Researcher: The target is a RusA family crossover junction endodeoxyribonuclease from Polycladomyces: MNRFTFTVAGRCVPAPRMTYRGKRSPKVLRYMSYRHDVAWAAKAAKVPRFDGPVAVKMDIYLLKYGKEGDIDNMQKIILDALNGIAWSDDRQVAEIHARKHYVTTPQKEQVQVTVTKYTPEKEVATG

The starting design is a 92-residue minibinder: QKKLKKGEEKEWVLFVTPGGVVVVGPVFDPDDVSAFTVTVTQRIRNPNGEEIPKTIGWEAESIKDVLESVALFVEEVPPGADAEIRVRVRRR

A model of the two together, with the target as the first chain:
């Protein structure tokens, strides 16, 4: 079974909106750094470049403090970081599961990512 | 040199400088094949003095794979920077 799990400590940084994409802003720099860390964690876990469909599970651990980003924006940074590493074509991503978890201290903030080969269920025969 | 027993955790530290790498810790058997959880804490001191800590974890199936992956963190250290790379390996 080809199942690859890695974690990146720290608060997951959602992708900035286009109107906030000043190339030198602190928000963009934090996004780029976090995206880089996700990519390196995938390399450390030896995530291969899959040649077929892929399933991605994301468990996002956040301190319940102030405003938090939307889960779809947080999953986007993780998928963007894996593009070119785990797959060549975004259409290979056949299944996504993303879930928020609330933690009590900043040290517990992290993301856990599991990447697996996607095996579709057998088609049910008619007749 | 010894294989890890279930639940056992070992740690080693790599000190990376422009002059080379110093490794402190136990000797692992690279042929140890089991279910491992690995956590790396890397602290890079850039030439401007800023420290940038990161903590990354992953699951591995052999000590050989762990050592290969740890080498990536050494390679990531920029020229002119120092780094402390603390590696924890636990057998599940």
């Amino acid at each position: 079974m080809n199942r690859f799990t890695f974690t990146v400590a720290g608060r997951c940084v959602p992708a900035p909106r286009m109107t906030y994409r000043g190339k030198r802003s602190p928000k963009v720099l934090r996004y780029m750094s976090y995206r880089h860390d996700v990519a390196w964690a995938a390399k450390a876990a030896k995530v291969p470049r899959f040649d077929g469909p892929v399933a991605v599970k994301m468990d996002i651990y956040l301190l319940k403090y102030g405003k938090e980003g939307d889960i779809d924006n947080m999953q986007k940074i993780i998928l963007d970081a894996l593009n070119g590493i785990a797959w060549s074509d975004d259409r290979q991503v056949a299944e996504i599961h993303a879930r928020k978890h609330y933690v009590t201290t900043p040290q517990k903030e992290q993301v856990q990512v599991t990447v697996t080969k996607y095996t579709p269920e057998k088609e049910v025969a008619t007749g | 040199q010894k294989k890890l027993k279930k639940g056992e955790e070992k740690e080693w530290v790599l000190f990376v400088t422009p002059g080379g790498v110093v490794v402190v810790g136990p000797v692992f058997d690279p042929d140890d094949v089991s279910a491992f959880t690995v956590t790396v804490t890397q602290r890079i001191r850039n030439p401007n003095g800023e420290e940038i800590p990161k903590t990354i974890g992953w699951e591995a199936e052999s000590i050989k794979d762990v050592l290969e992956s740890v080498a990536l963190f050494v390679e990531e250290v920029p020229p002119g920077a120092d780094a402390e790379i603390r590696v924890r390996v636990r057998r599940r």

Where do they meet?

Modeller: The binder's strand 4 pairs with a target strand through backbone hydrogen bonds to T5, T7 and A9. Side chains from strand 4 and the binder's helix 1 meet the target helix carrying D37, W40, A41, A44 and A45, and K46 in the following loop. All structures and binding effects here, however plausible, are computed rather than measured.

Researcher: The starting design is our first incumbent. Its E59, on strand 4, pairs backbones with target T5 and rests against it. How does the mutation E59->Y rank?

Modeller: Far below the incumbent in predicted binding, with no reliable bound arrangement. Tyrosine could make the same backbone bond, so the cause may be its bulk or the lost charge.

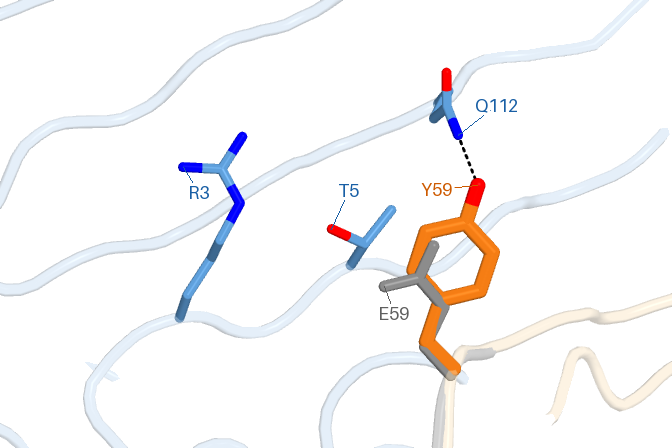
E59->Y near target R3, T5 and Q112, with the old side chain gray, the new one orange and target residues blue. Dashes in these pictures mark polar contacts in a single prediction; the discussion ignores those that don't recur across predictions.

Researcher: Binder F73, on helix 1, touches target A44. Would skipping F73->Y mean missing a better binder?

Modeller: No, predicted binding declines sharply, and the binder's placement becomes uncertain. The only addition is a hydroxyl, which may lack room or a hydrogen-bond partner on this nonpolar patch.

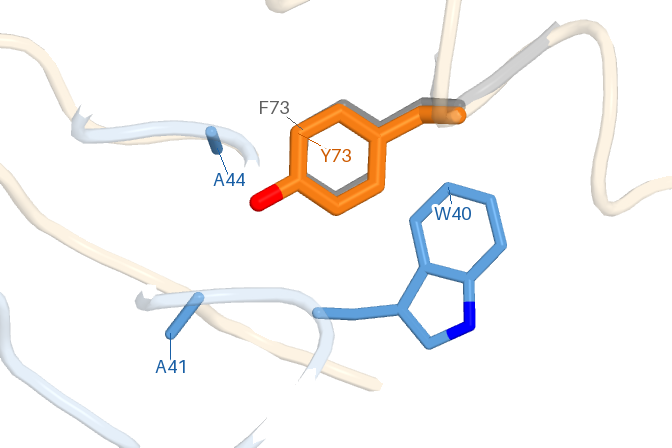
F73->Y overlaid on the earlier pose, with target W40, A41 and A44.

Researcher: Binder L72, also on helix 1, lies against target W40 and K43. Is L72->S harmful or helpful?

Modeller: Helpful, the prediction says, and it becomes the incumbent. Serine makes no lasting target contact. Elsewhere, binder Q42 gains contact with target W40 as binder E76 loses it, and binder K54 gains a hydrogen bond to target S33. Removing leucine's bulk may let the surfaces settle into a better fit.

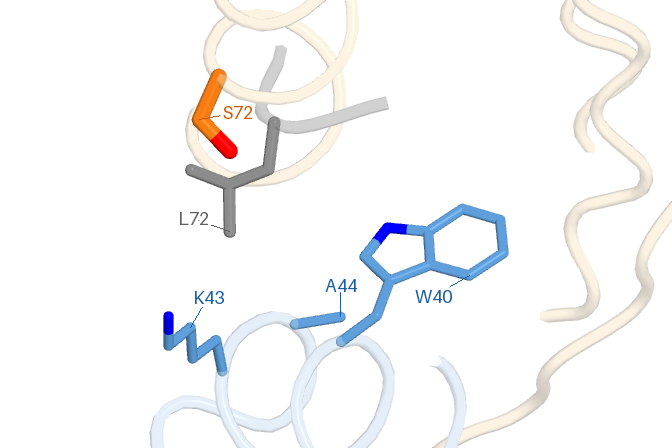
L72->S beside target W40, K43 and A44.

Researcher: In this incumbent, I56 on strand 4 nestles against target W40 and A41. Does I56->F improve affinity?

Modeller: No, predicted affinity drops steeply, and no dependable complex emerges. The rigid ring is probably too large for the space beside the target helix.

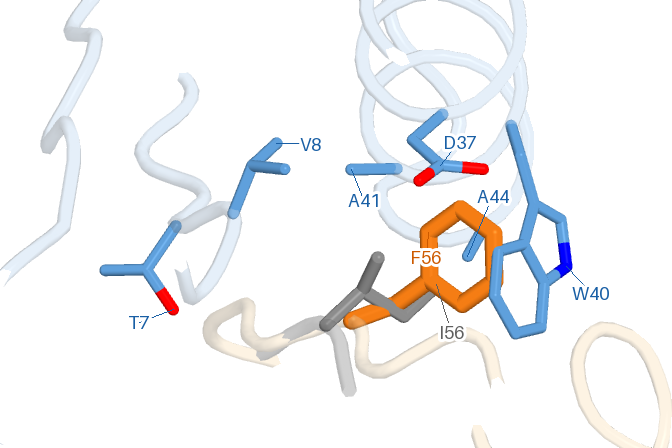
I56->F overlaid on the earlier pose, with target V8, D37, W40 and A41.

Researcher: Binder G57, on strand 4, hydrogen-bonds to target T7 through its backbone. Is binding preserved with G57->E?

Modeller: No, modelled binding is greatly reduced, without a trustworthy pose. Glycine has no side chain, and adding one may crowd the paired strands.

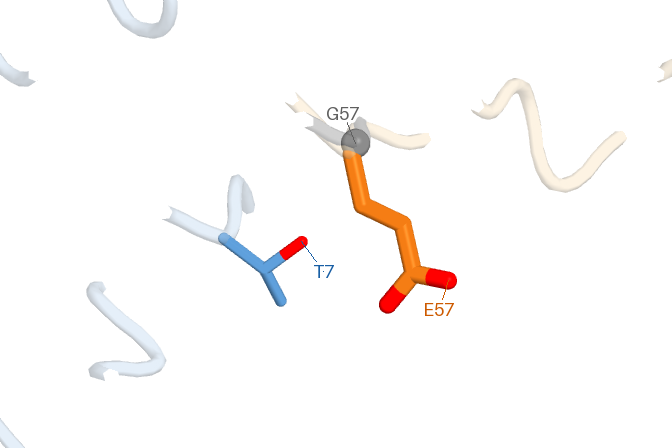
G57->E overlaid on the earlier pose, with target T7.

Researcher: Back to binder I56, against target W40 and A41. Would I56->V be preferred over the incumbent?

Modeller: No, the incumbent is predicted to bind far better, and the variant has no clear docking position. Valine suits strands but is one carbon smaller. With phenylalanine also losing, this suggests a close requirement for size and shape.

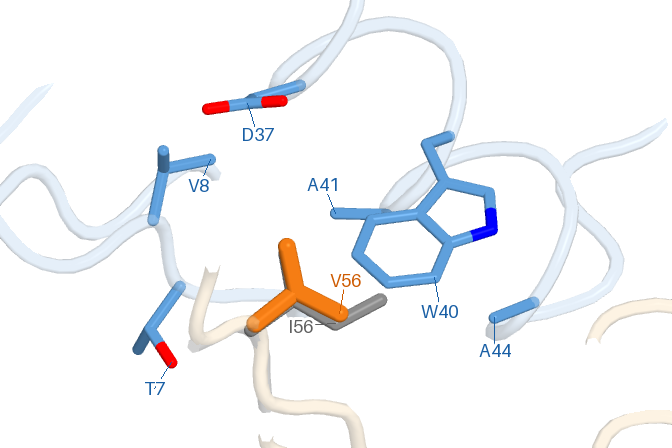
I56->V among target V8, D37, W40 and A41.

Researcher: Binder D65, on helix 1, leans on target K46 and forms a salt bridge with it. Where does D65->N rank?

Modeller: Far below the incumbent in computed binding, with no settled pose. Asparagine keeps roughly the shape but removes the charge, which points to the salt bridge as the important part.

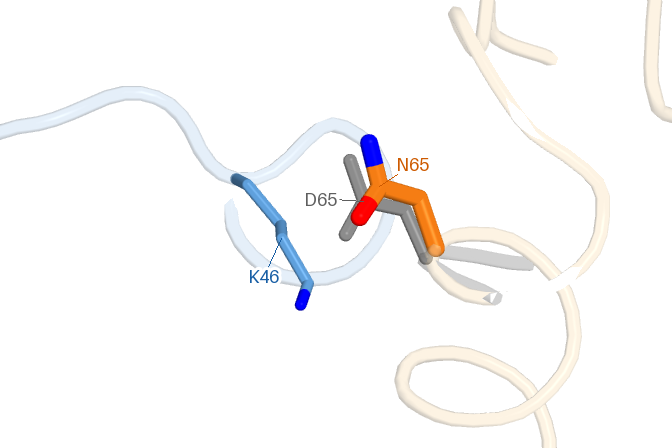
D65->N overlaid on the earlier pose, with target K46.

Researcher: Binder E59 still pairs with target T5. If I leave out E59->V, do I miss a better binder?

Modeller: No, expected binding falls a long way, and the complex is poorly defined. Valine favors strands, so strand preference alone seems insufficient here.

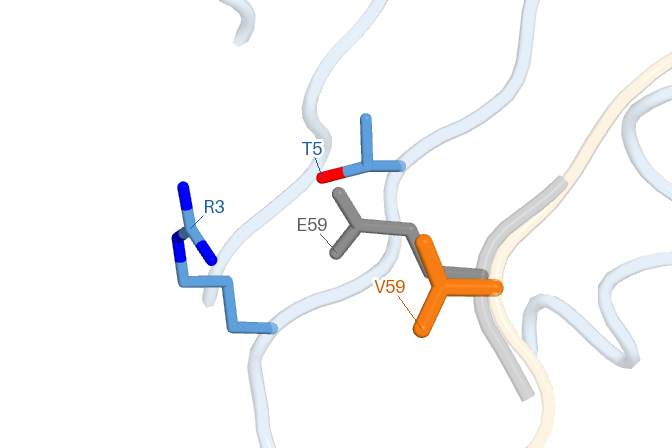
E59->V overlaid on the earlier pose, with target R3 and T5.

Researcher: Binder W58, on strand 4, contacts target F6, A44 and A45 and hydrogen-bonds to the A44 backbone. Does W58->I help or harm?

Modeller: It does great harm in the prediction, leaving no convincing pose. Isoleucine is hydrophobic too, but probably cannot replace the broad ring bridging the target's strand and helix, and it lacks the ring's NH donor.

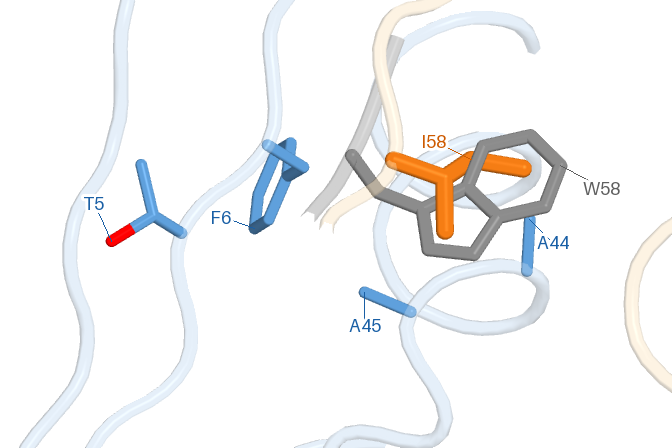
W58->I overlaid on the earlier pose, with target T5, F6, A44 and A45.

Researcher: Binder F73 now touches both W40 and A44 on the target. Does F73->M improve affinity?

Modeller: Yes, predicted affinity improves greatly, so the incumbent now carries M73 alongside S72. Methionine keeps the contact with target W40 and gives up A44. Its flexible, nonpolar chain may fit against the tryptophan better than either phenylalanine or tyrosine, though the contacts alone don't explain so large a gain.

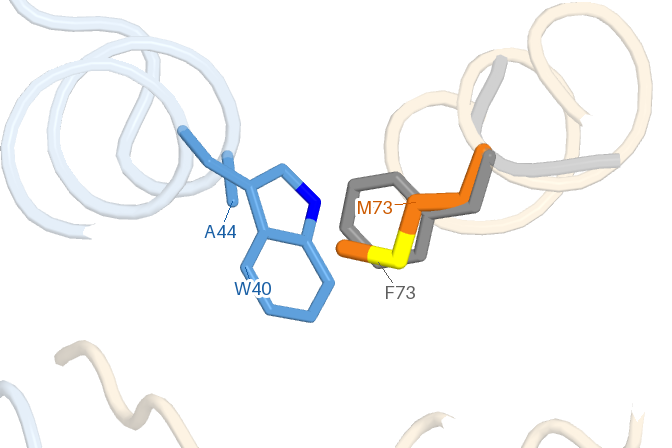
F73->M beside target W40 and A44.

Researcher: Binder E61, in a loop, touches target M1. Does binding hold up with E61->N?

Modeller: Yes, predicted binding is essentially unchanged, and the incumbent stays. Asparagine still touches target M1, so this contact seems not to need a charge.

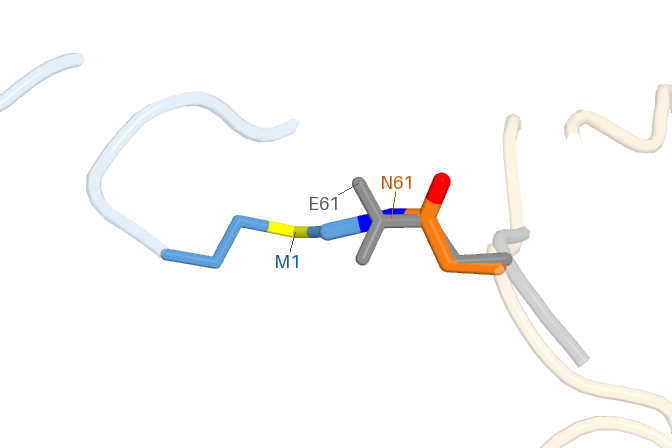
E61->N beside target M1.

Researcher: This step puts E59->W at the binder position paired with target T5. Is it preferred over the incumbent?

Modeller: No, the incumbent is expected to bind better. Tryptophan keeps both the backbone bond and the packing with target T5, so the contacts don't explain the loss. Since tyrosine and valine also lose, glutamate's charge or polarity may matter.

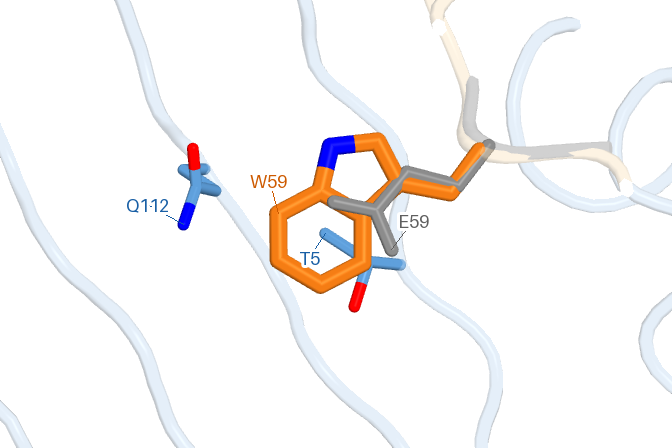
E59->W near target T5 and Q112.

Researcher: How does G57->R rank, at the binder glycine whose backbone bonds to target T7?

Modeller: Far below the incumbent in predicted binding, and the binder cannot be placed reliably. Side chains of either charge now lose here, which suggests a lack of room.

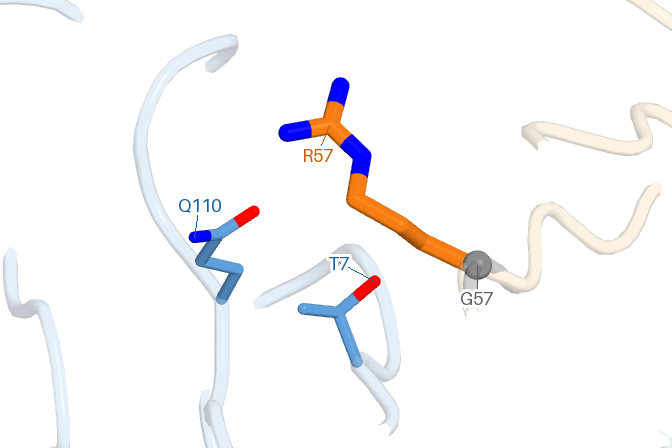
G57->R overlaid on the earlier pose, with target T7 and Q110.

Researcher: Binder W58 still spans target F6, A44 and A45. Would passing over W58->N cost me a better binder?

Modeller: No, computed binding declines severely, with no well-defined complex. Asparagine can donate a hydrogen bond, but it probably lacks the reach and nonpolar surface of tryptophan.

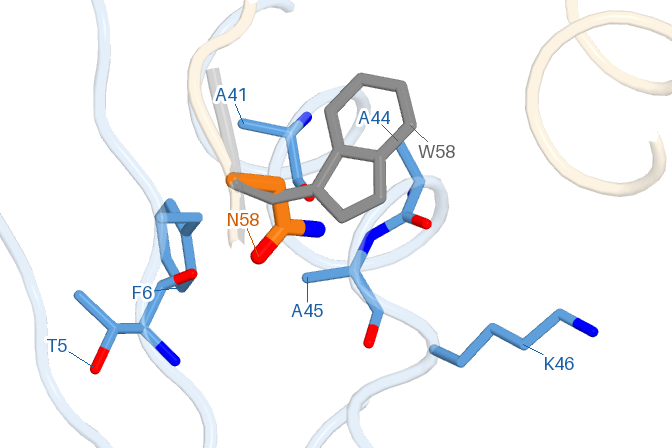
W58->N overlaid on the earlier pose, with target F6, A41, A44 and A45.

Researcher: I56->V comes up again, now with M73 in the binder and the isoleucine still against target W40 and A41. Helpful or harmful?

Modeller: Harmful to predicted binding, though less drastically than before. This time a pose holds, with valine touching target V8, W40 and A41. The improved incumbent may cushion the change, but valine probably still fills the space less well.

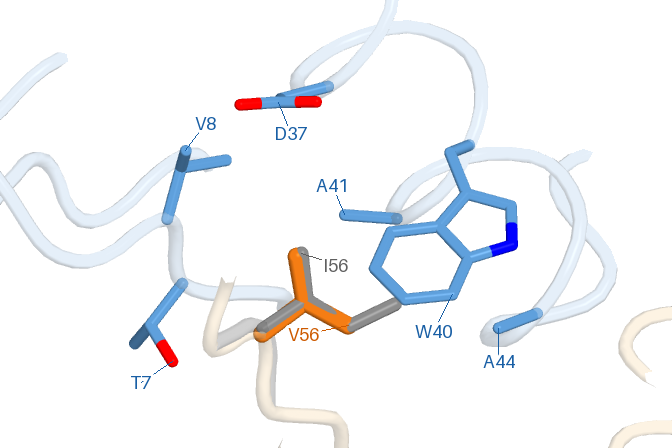
I56->V among target V8, D37, W40 and A41.

Researcher: Binder E68, on helix 1, forms a salt bridge with target K46. Does E68->I raise affinity?

Modeller: No, modelled affinity drops sharply. Isoleucine touches target K46 but cannot pair with its charge. As with binder D65, the likely lesson is that this lysine needs acidic partners.

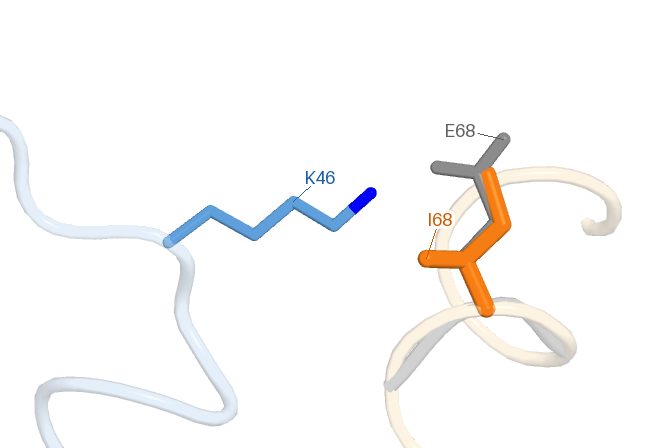
E68->I beside target K46.

Researcher: Is binding preserved when W58->V replaces the binder ring lying against target F6, A44 and A45?

Modeller: No, it is predicted to be far weaker, with no credible pose. Valine is smaller even than isoleucine, so it presumably leaves a gap and forfeits the hydrogen bond to target A44.

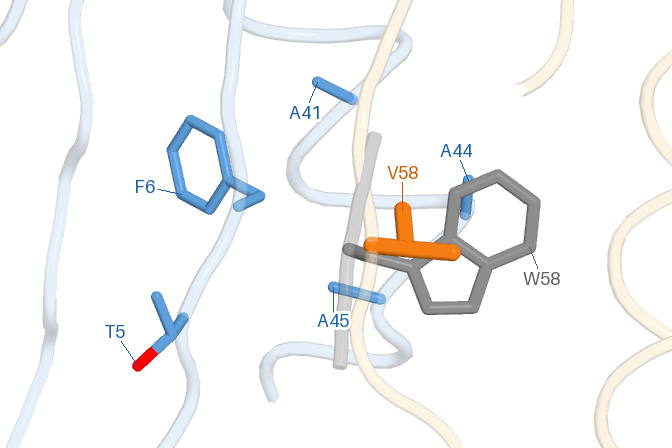
W58->V overlaid on the earlier pose, with target F6, A41, A44 and A45.

Researcher: Binder K54, on strand 4, lies along target D37 and W40, with a salt bridge to D37 and a hydrogen bond to target S33. Would K54->N be preferred?

Modeller: No, the prediction strongly favors the incumbent and leaves the variant's position unresolved. Short, neutral asparagine cannot form the salt bridge and probably cannot reach the other partners.

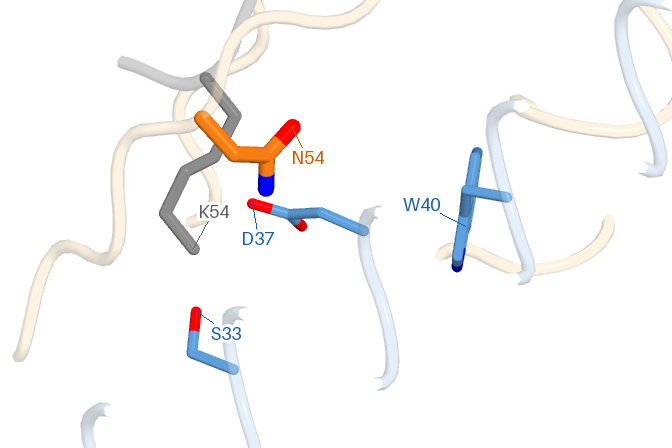
K54->N near target S33, D37 and W40.

Researcher: Binder Q42, on strand 3, rests on target W40. Where does Q42->R rank?

Modeller: About level in predicted binding, so the incumbent stays. Arginine also rests on target W40, suggesting that either long polar side chain can supply this contact.

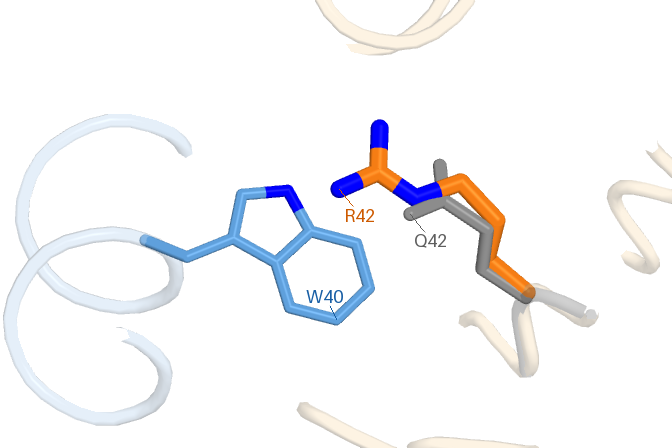
Q42->R beside target W40.

Researcher: Which design is best overall?

Modeller: The one carrying L72->S and F73->M. It is predicted to bind far better than the start, with a confidently modelled interface: QKKLKKGEEKEWVLFVTPGGVVVVGPVFDPDDVSAFTVTVTQRIRNPNGEEIPKTIGWEAESIKDVLESVASMVEEVPPGADAEIRVRVRRR

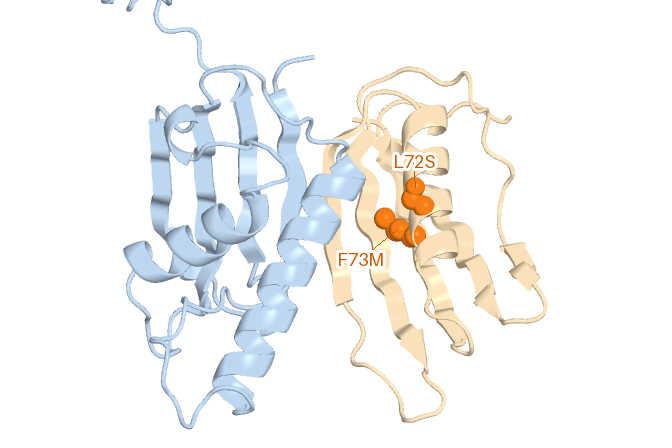
The final complex, with the target pale blue, the binder pale orange and the side chains changed by L72->S and F73->M as orange spheres.

Researcher: What does this target want from a binder?

Modeller: The predictions favor a paired strand, with binder T55, G57 and E59 bonding to the backbones of target A9, T7 and T5. They favor glycine at 57 and glutamate at 59, with isoleucine at 56 and tryptophan at 58 fitted against the target helix. Complementary charges flank that core: binder K54 for target D37, and binder D65 and E68 for target K46.

On helix 1, where binder S69 bonds to the backbone of target A44, they favor small serine at 72 and flexible methionine at 73, which joins binder V40 and Q42 around target W40. Binder positions 42 and 61 each tolerate the one polar alternative tried. The predictions argue against neutralizing the salt bridges, resizing 56, putting long side chains at 57, shrinking 58, making 59 hydrophobic or placing an aromatic ring at 73.